Scientist: The target is the YggU family protein from Blumeria: MFTTPYRKISAIKYIGNRILLQCQIKTGVAMVRSGIISVSDDQVKIGVIAQPRDSEANSEVCRVLSELFKCPMSDVEIVRGHKSRVKRLAIMQIGVKWGDNVEKITTEIRNKLEQAVNK

The starting nanobody, numbered sequentially like the target, is: EVQLVESGGGLVQPGGSLRLSCAASDYNFRSFDVGWYRQAPGKGREFVAAITDSGSTSYADSVKGRFTISRDNSKNTVYLQMNSLRAEDTAVYYCAAISVKDITSDYWGQGTQVTVSS

Modelled complex:
């Protein structure tokens, strides 16, 4: 039997169709620093080459995730924070299996993000 | 505060059907991704089906073609239609919901028992 437990901000959520990420975007990084910078309990930090207020920053964030998760750009969406360095990203994963156990799924997604750090 | 309540479970013969409901109190339920999971005794909780806030669906291979997930946002309710039930479908079924807009809103229901037995 489950009750409604206490909830706190988590970097990664997954309910079976898409991955939701809480991201912090660092703009103006060198190319070798672009991509996943770090993964903490409550944020995925992503570096992009685009400067602050550059219209390309949002596209670059989506491209980083599209390439990491091997999905089309159209499957990656900024669902909150279009004009903010703090953004929530959704990545459609229809037909992609992350496993059967809900607790392990989030761990496997985190592992994929962590493997991409500094790449 | 969002509360999820599952209903519609029960005892059914093999080949039978049940419709499970997951109801929510939140006026913003349309912005939630919702999924069904199940847990048989002594086993881990396994994915069954999910539906996004926009209506895209996914299913575990073991239930494809037999189960259909749907949503009625006017009633803040998600349904799982279960047809052609088998003994191995016996489990406690849980719904879970996460707000697409606010990922701190991750909710689970208390579960409803489904028993498939002759």

Colleague: Every structure and effect on binding here comes from computation rather than measurement.

Scientist: What does D106W do in the binder's CDR3?

Colleague: Asp106 lies against target Lys13 and forms a salt bridge with it. With tryptophan, predicted binding is weaker. The model finds no reliable pose, so the cause is uncertain, though the large ring may be hard to accommodate.

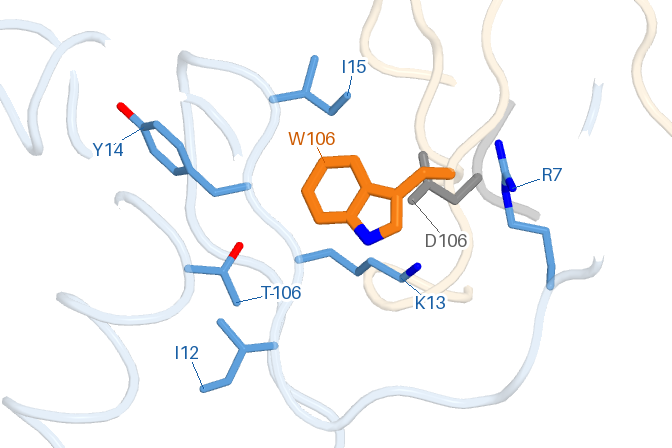
D106W laid onto the earlier pose near target Arg7, Lys13 and Ile15, with the old side chain gray, the new one orange and target residues blue. Dashes in these pictures mark polar contacts in a single prediction; the description keeps to bonds found in a majority of the models.

Scientist: And D53F/D106T, which replaces the aspartates paired with target Arg18 and Lys13?

Colleague: Computed binding goes down, so the starting design remains the reference. The variant cannot be placed with confidence. Losing charge pairing may contribute, but neither change can be blamed separately.

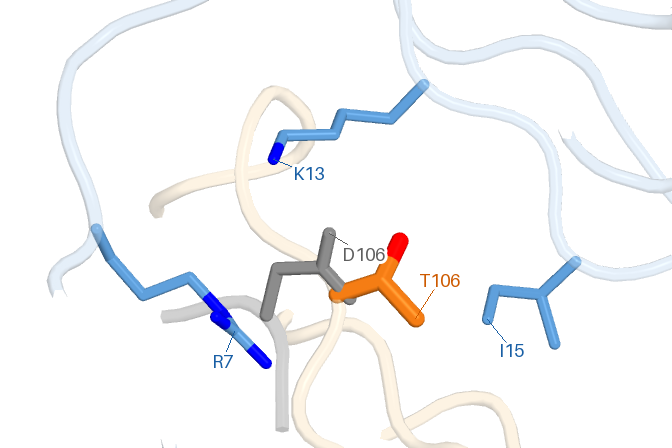
D106T laid onto the earlier pose beside target Arg7, Lys13 and Ile15.

Scientist: What about I98V/S105D, both in CDR3?

Colleague: Ile98 rests against target Lys13, Ile15 and Leu20, while Ser105 has no lasting contact. The pair brings a predicted gain and becomes the reference. Val98 keeps the same neighbours with a smaller side chain, and Asp105 reaches target Arg7. An acid may suit that basic stretch, although either change could be responsible.

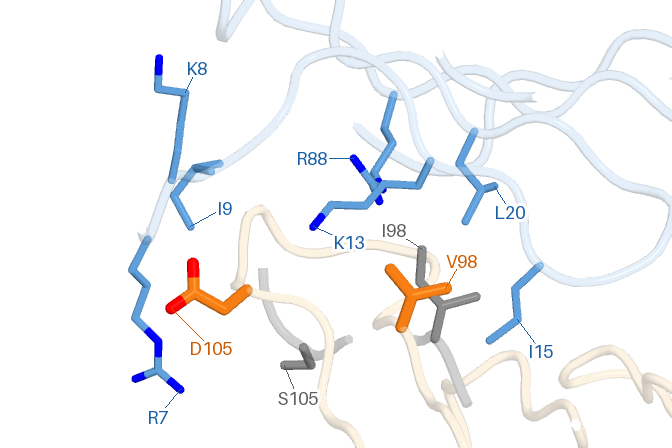
I98V/S105D among target Arg7, Lys13, Ile15 and Leu20.

Scientist: Binder Ile103 now touches target Ile9 and Gln22. What happens with I103N?

Colleague: Computed binding goes up, making this the reference. Asn103 keeps Gln22 and lets go of Ile9. Elsewhere, binder Asp33, Glu46 and Ser56 gain contacts with target Arg18, Asp100 and Asn17, respectively. An amide probably suits the polar surroundings of Gln22 better than a hydrocarbon does.

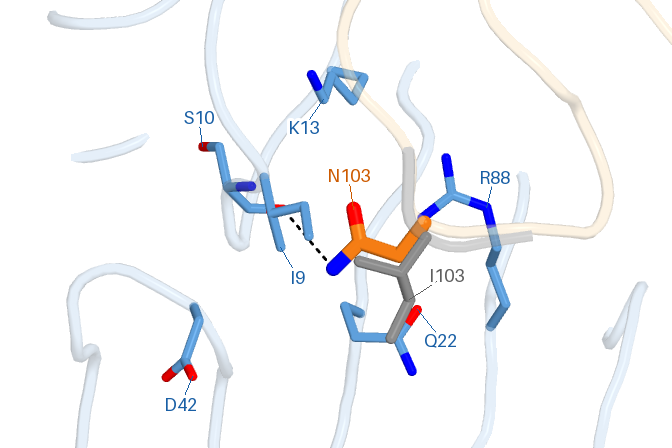
I103N with target Ile9, Lys13, Gln22 and Arg88.

Scientist: Does A97N matter? That CDR3 alanine only grazes target Ile15.

Colleague: Predicted binding is about the same, and the reference stays. Asparagine also just brushes Ile15, which suggests that this side chain contributes little to the interface.

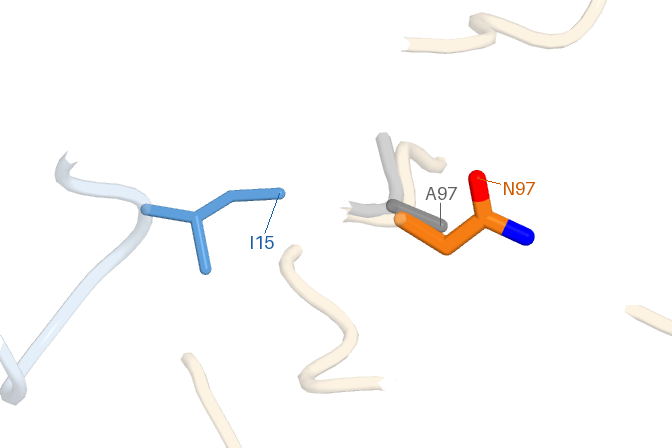
A97N beside target Ile15.

Scientist: How does G35E/I51L fare?

Colleague: Gly35 in CDR1 makes faint contact with target Ile15, as does Ile51 in CDR2 with target Asn17. The result is a large predicted loss, with no dependable pose. I suspect there is little room for a charged glutamate beside hydrophobic Ile15, but this pair alone cannot establish that.

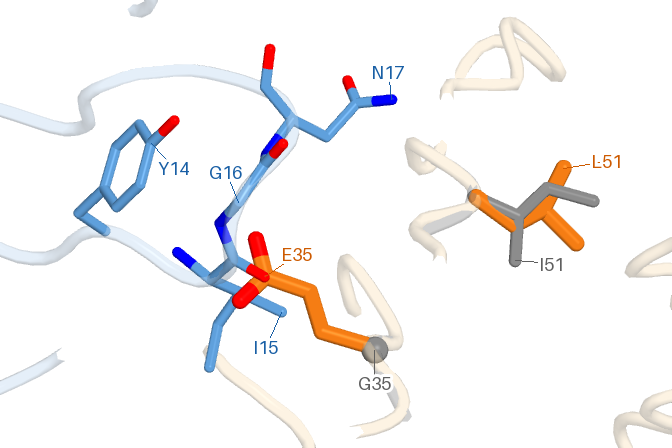
G35E/I51L laid onto the earlier pose near target Ile15, Gly16 and Asn17.

Scientist: Take A50Q/V98I. Ala50 in CDR2 sits against target Gly16, and Val98 against target Lys13, Ile15 and Leu20.

Colleague: That variant is much less likely to bind, by the model. Gln50 makes only glancing contacts, and Ile98 keeps just Ile15. Binder Asp33, Thr52 and Asp53 lose contacts with target Arg18, although binder Arg45 gains a salt bridge to target Glu103. The longer side chains may push the binder out of register.

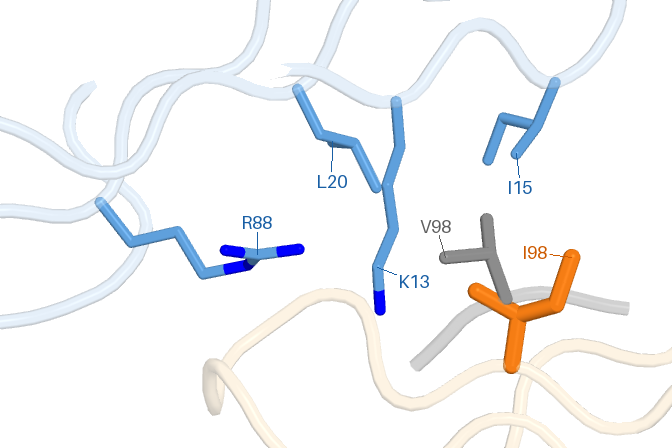
V98I with target Lys13, Ile15, Leu20 and Arg88.

Scientist: What comes of N103L/T104S?

Colleague: Asn103 contacts target Gln22, and Thr104 has a backbone hydrogen bond with target Lys13. Computed binding falls sharply. Leu103 still meets Gln22, but Ser104 loses the hydrogen bond, and CDR2 gives up contacts with target Gly16 and Asn17. Despite some new contacts elsewhere, the altered loop may seat the binder less well.

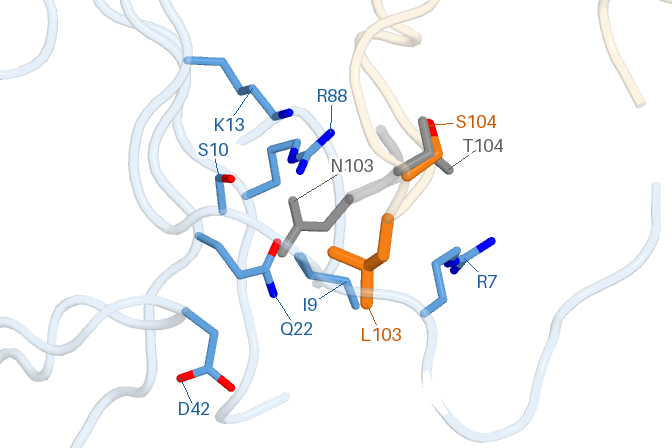
N103L/T104S near target Arg7, Lys13, Gln22 and Arg88.

Scientist: And V100E? This CDR3 valine leans on target Arg18 and Val79, with a backbone hydrogen bond to target Arg88.

Colleague: Predicted binding is far weaker, and the pose is unresolved. Nearby arginines might seem to invite an acid, but the site probably needs nonpolar packing against Val79 and the hydrocarbon part of Arg18.

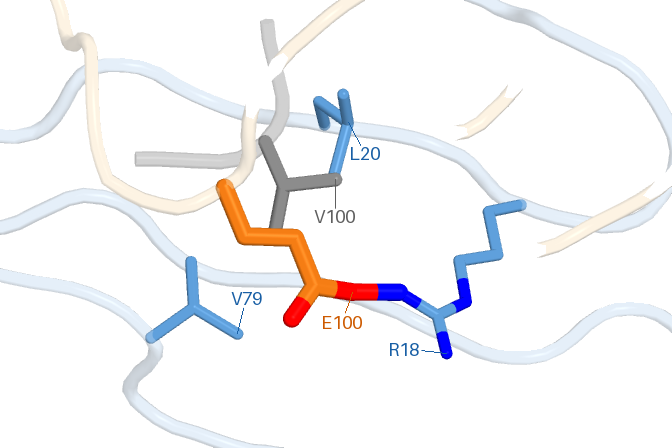
V100E with target Arg18, Leu20 and Val79.

Scientist: In CDR2, what does I51L/S56R do?

Colleague: Ile51 skims target Asn17, and Ser56 has a backbone hydrogen bond to it. Computed binding is essentially unchanged, so neither change is kept. Both new residues make backbone hydrogen bonds with Asn17, and Arg56 reaches target Ile94, while binder Asp33 loses its packing against target Arg18. These shifts may cancel out. Tolerance of Leu51 here also points to G35E as the likelier problem earlier.

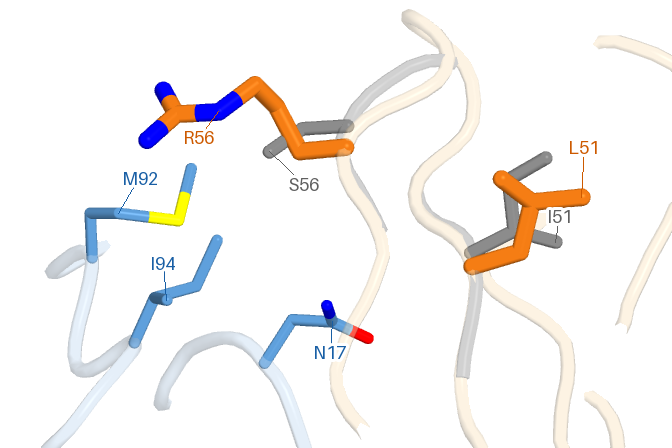
I51L/S56R beside target Asn17, Met92 and Ile94.

Scientist: What about D33G in CDR1? Asp33 lies against target Arg18 and forms a salt bridge with it.

Colleague: There is a large predicted loss. Gly33 merely brushes target Ile15, and CDR2 loses hydrogen bonds to target Gly16 and Asn17. As a lone change, it suggests that the aspartate both holds Arg18 and helps position the neighbouring loop.

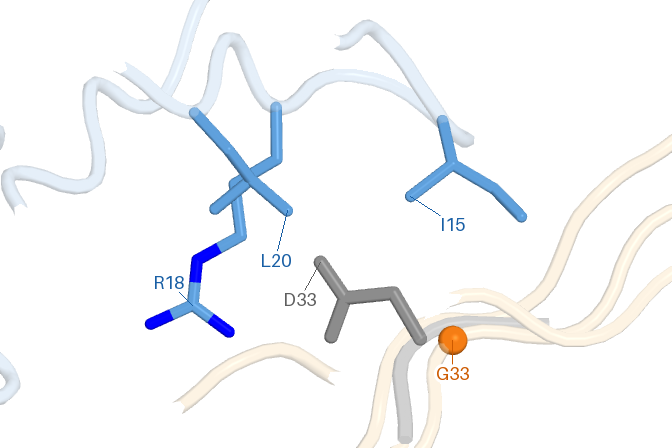
D33G with target Ile15, Arg18 and Leu20.

Scientist: How does N103L/D105S compare with the reference?

Colleague: Asn103 touches target Gln22, while Asp105 contacts target Arg7 and Lys8 and hydrogen-bonds to the backbone of target Ile9. Computed binding drops steeply. Leu103 touches Ile9 and Gln22, and Ser105 bonds to the Lys8 backbone, but CDR2 again loses contacts around target Gly16 and Asn17. Extra hydrophobic contact apparently cannot make up for what the pair disturbs.

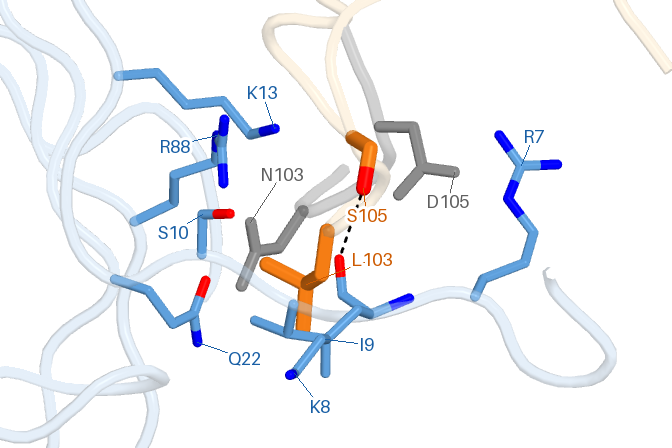
N103L/D105S among target Arg7, Lys8, Ile9 and Gln22.

Scientist: Consider S56R/D106A. Ser56 has its backbone hydrogen bond to target Asn17, and Asp106 touches target Arg7 and pairs with target Lys13.

Colleague: Predicted binding is stronger, and this becomes the reference. Arg56 keeps the bond and extends over target Met92 and Ile94. Ala106 hardly reaches Lys13, but binder Asn103 now hydrogen-bonds to target Lys13 and Arg88. The salt bridge is therefore dispensable here, perhaps because a small residue frees Lys13 for another partner. Neither change appears alone, so the credit stays with the pair.

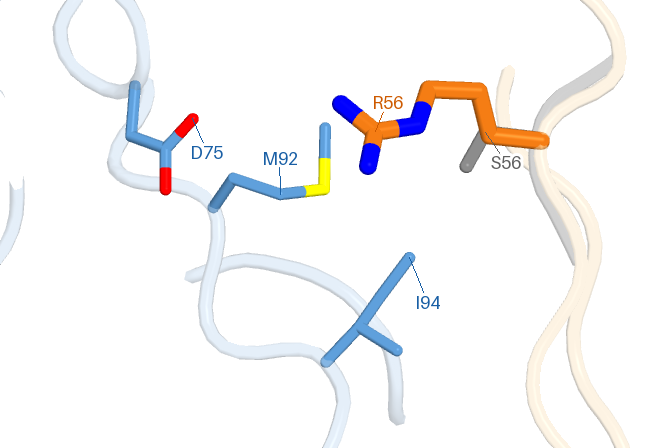
S56R with target Asp75, Met92 and Ile94.

Scientist: What follows from K101D/D105T in CDR3?

Colleague: In this reference, Lys101 only grazes target Val79, Arg80 and Arg88, and Asp105 only grazes target Ile9 and Lys13. The variant is less likely to bind, by the model. Yet Asp101 forms a salt bridge with Arg80, and Thr105 settles along target Lys8, Ile9 and Ser10. The cost may lie elsewhere, since binder Tyr37 and Ser99 lose hydrogen bonds and Arg56 leaves target Ile94.

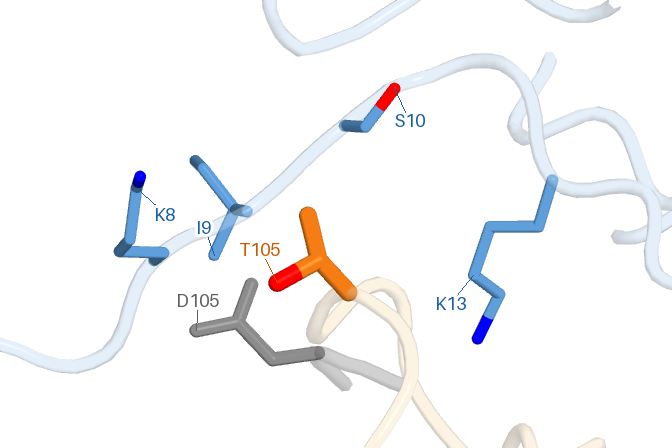
D105T beside target Lys8, Ile9, Ser10 and Lys13.

Scientist: And V100A, shortening the valine that rests on target Arg18 and Val79?

Colleague: Computed binding goes down a long way. Ala100 retains the backbone hydrogen bond to target Arg88 but loses that packing. Together with V100E, this suggests that the position needs both nonpolar character and enough bulk.

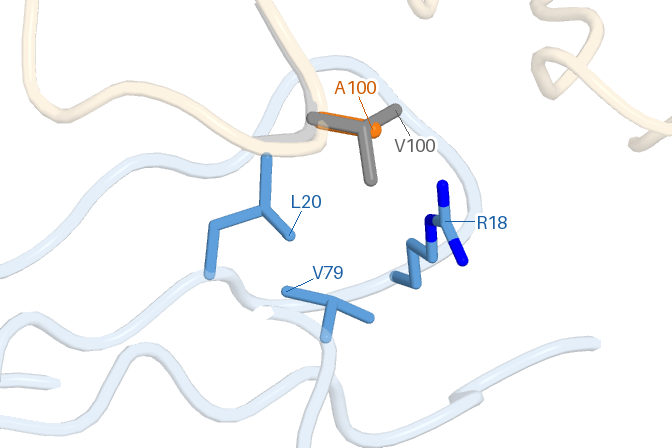
V100A near target Arg18, Leu20 and Val79.

Scientist: What does D53L/S58R do to CDR2?

Colleague: Asp53 pairs with target Arg18. Ser58 hydrogen-bonds to target Asn17 and the Gly16 backbone, and touches target Ile94. Replacing both gives a large predicted loss and no trustworthy pose. Leucine cannot make the salt bridge, and arginine may be too long for the serine's niche. Either could account for the result.

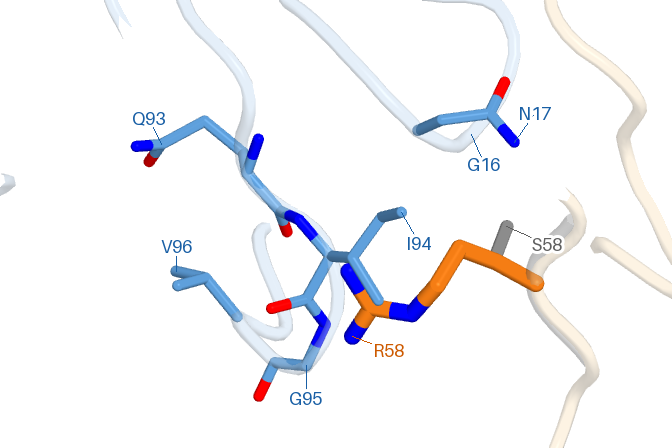
S58R laid onto the earlier pose near target Gly16, Asn17 and Ile94.

Scientist: How about S99N/N103L? Ser99 has a backbone hydrogen bond with target Arg88, while Asn103 bonds to target Lys13 and Arg88 and touches Gln22.

Colleague: The model makes binding much less likely and cannot settle on a pose. Leucine lacks the amide's hydrogen-bonding groups, a plausible cause. Each variant containing it does badly, though always alongside another change.

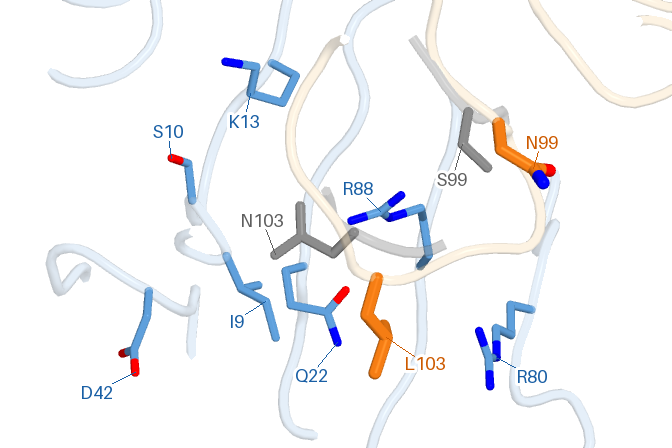
S99N/N103L with target Lys13, Gln22, Arg80 and Arg88.

Scientist: What happens with G35S, where the glycine makes only slight contact with target Ile15?

Colleague: Predicted binding is much weaker. Ser35 just brushes target Ile15 and Gly16, but binder Tyr37 moves its hydrogen bond from the backbone of Ile15 to that of Gly16, and binder Arg56 loses contacts with target Asn17 and Ile94. Even a small side chain here seems to displace the target loop, in keeping with the glutamate variant.

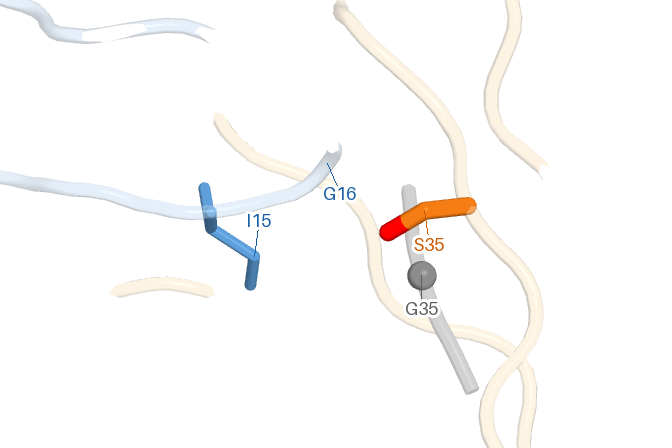
G35S beside target Ile15 and Gly16.

Scientist: And A96F/D105V in CDR3?

Colleague: Ala96 lightly touches target Ile15, and Asp105 lightly touches target Ile9 and Lys13. The predicted loss is large, and the pose is too uncertain for contacts to explain it. Phenylalanine might crowd Ile15, but its effect cannot be separated from the valine's.

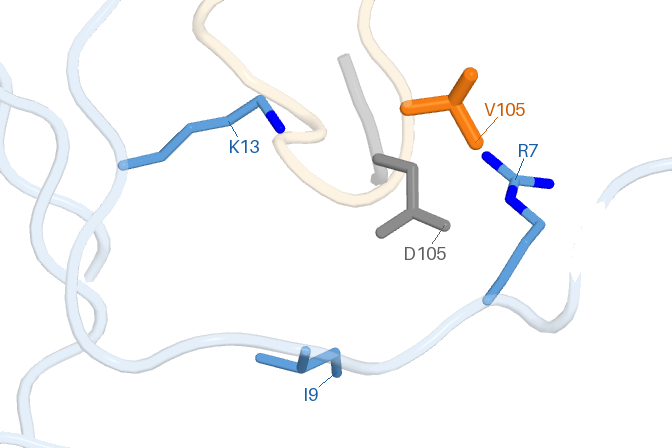
D105V with target Arg7, Ile9 and Lys13.

Scientist: Which design comes out best overall?

Colleague: The one carrying S56R/I98V/I103N/S105D/D106A, with a confidently modelled interface and far stronger predicted binding than the start: EVQLVESGGGLVQPGGSLRLSCAASDYNFRSFDVGWYRQAPGKGREFVAAITDSGRTSYADSVKGRFTISRDNSKNTVYLQMNSLRAEDTAVYYCAAVSVKDNTDAYWGQGTQVTVSS

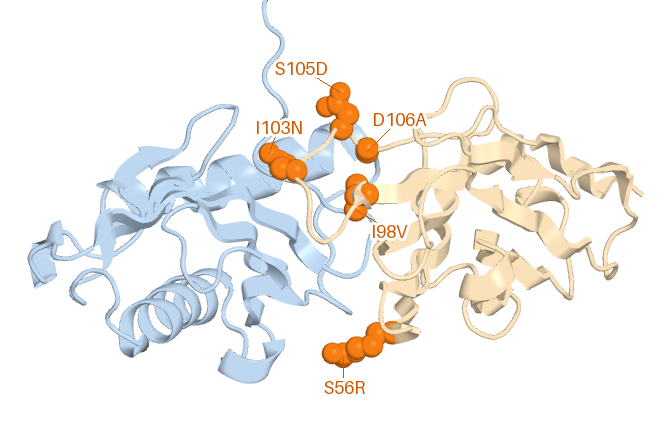
The whole final complex, with the target pale blue, the binder pale orange and side chains that differ from the start as orange spheres.

Scientist: So what does this target want from a binder?

Colleague: The predictions favor a close fit around the target's Ile15, Gly16 and Asn17. Binder framework residues Tyr37 and Phe47 supply aromatic packing, while small Gly35, Ala50 and Ser58 appear to leave that loop room. Acids at binder positions 33 and 53 pair with target Arg18, and the long Arg56 side chain covers target Met92 and Ile94.

In CDR3, they favor medium-sized nonpolar side chains: Val98 against target Lys13, Ile15 and Leu20, and Val100 against target Arg18 and Val79. Binder position 103 does best with a polar amide that can bond to target Lys13 and Arg88. Binder Asp105 and Ala106 belong to the favored combination, though neither has an isolated benefit.

The predictions argue against adding a side chain at binder position 35, removing the acid at 33, or shrinking or charging Val100. They also disfavor tryptophan at 106 and, less certainly, leucine at 103 or bulk at 50, 58 and 96. A new local contact seems to be worth little if it unsettles the fit around the target's Ile15 to Arg18.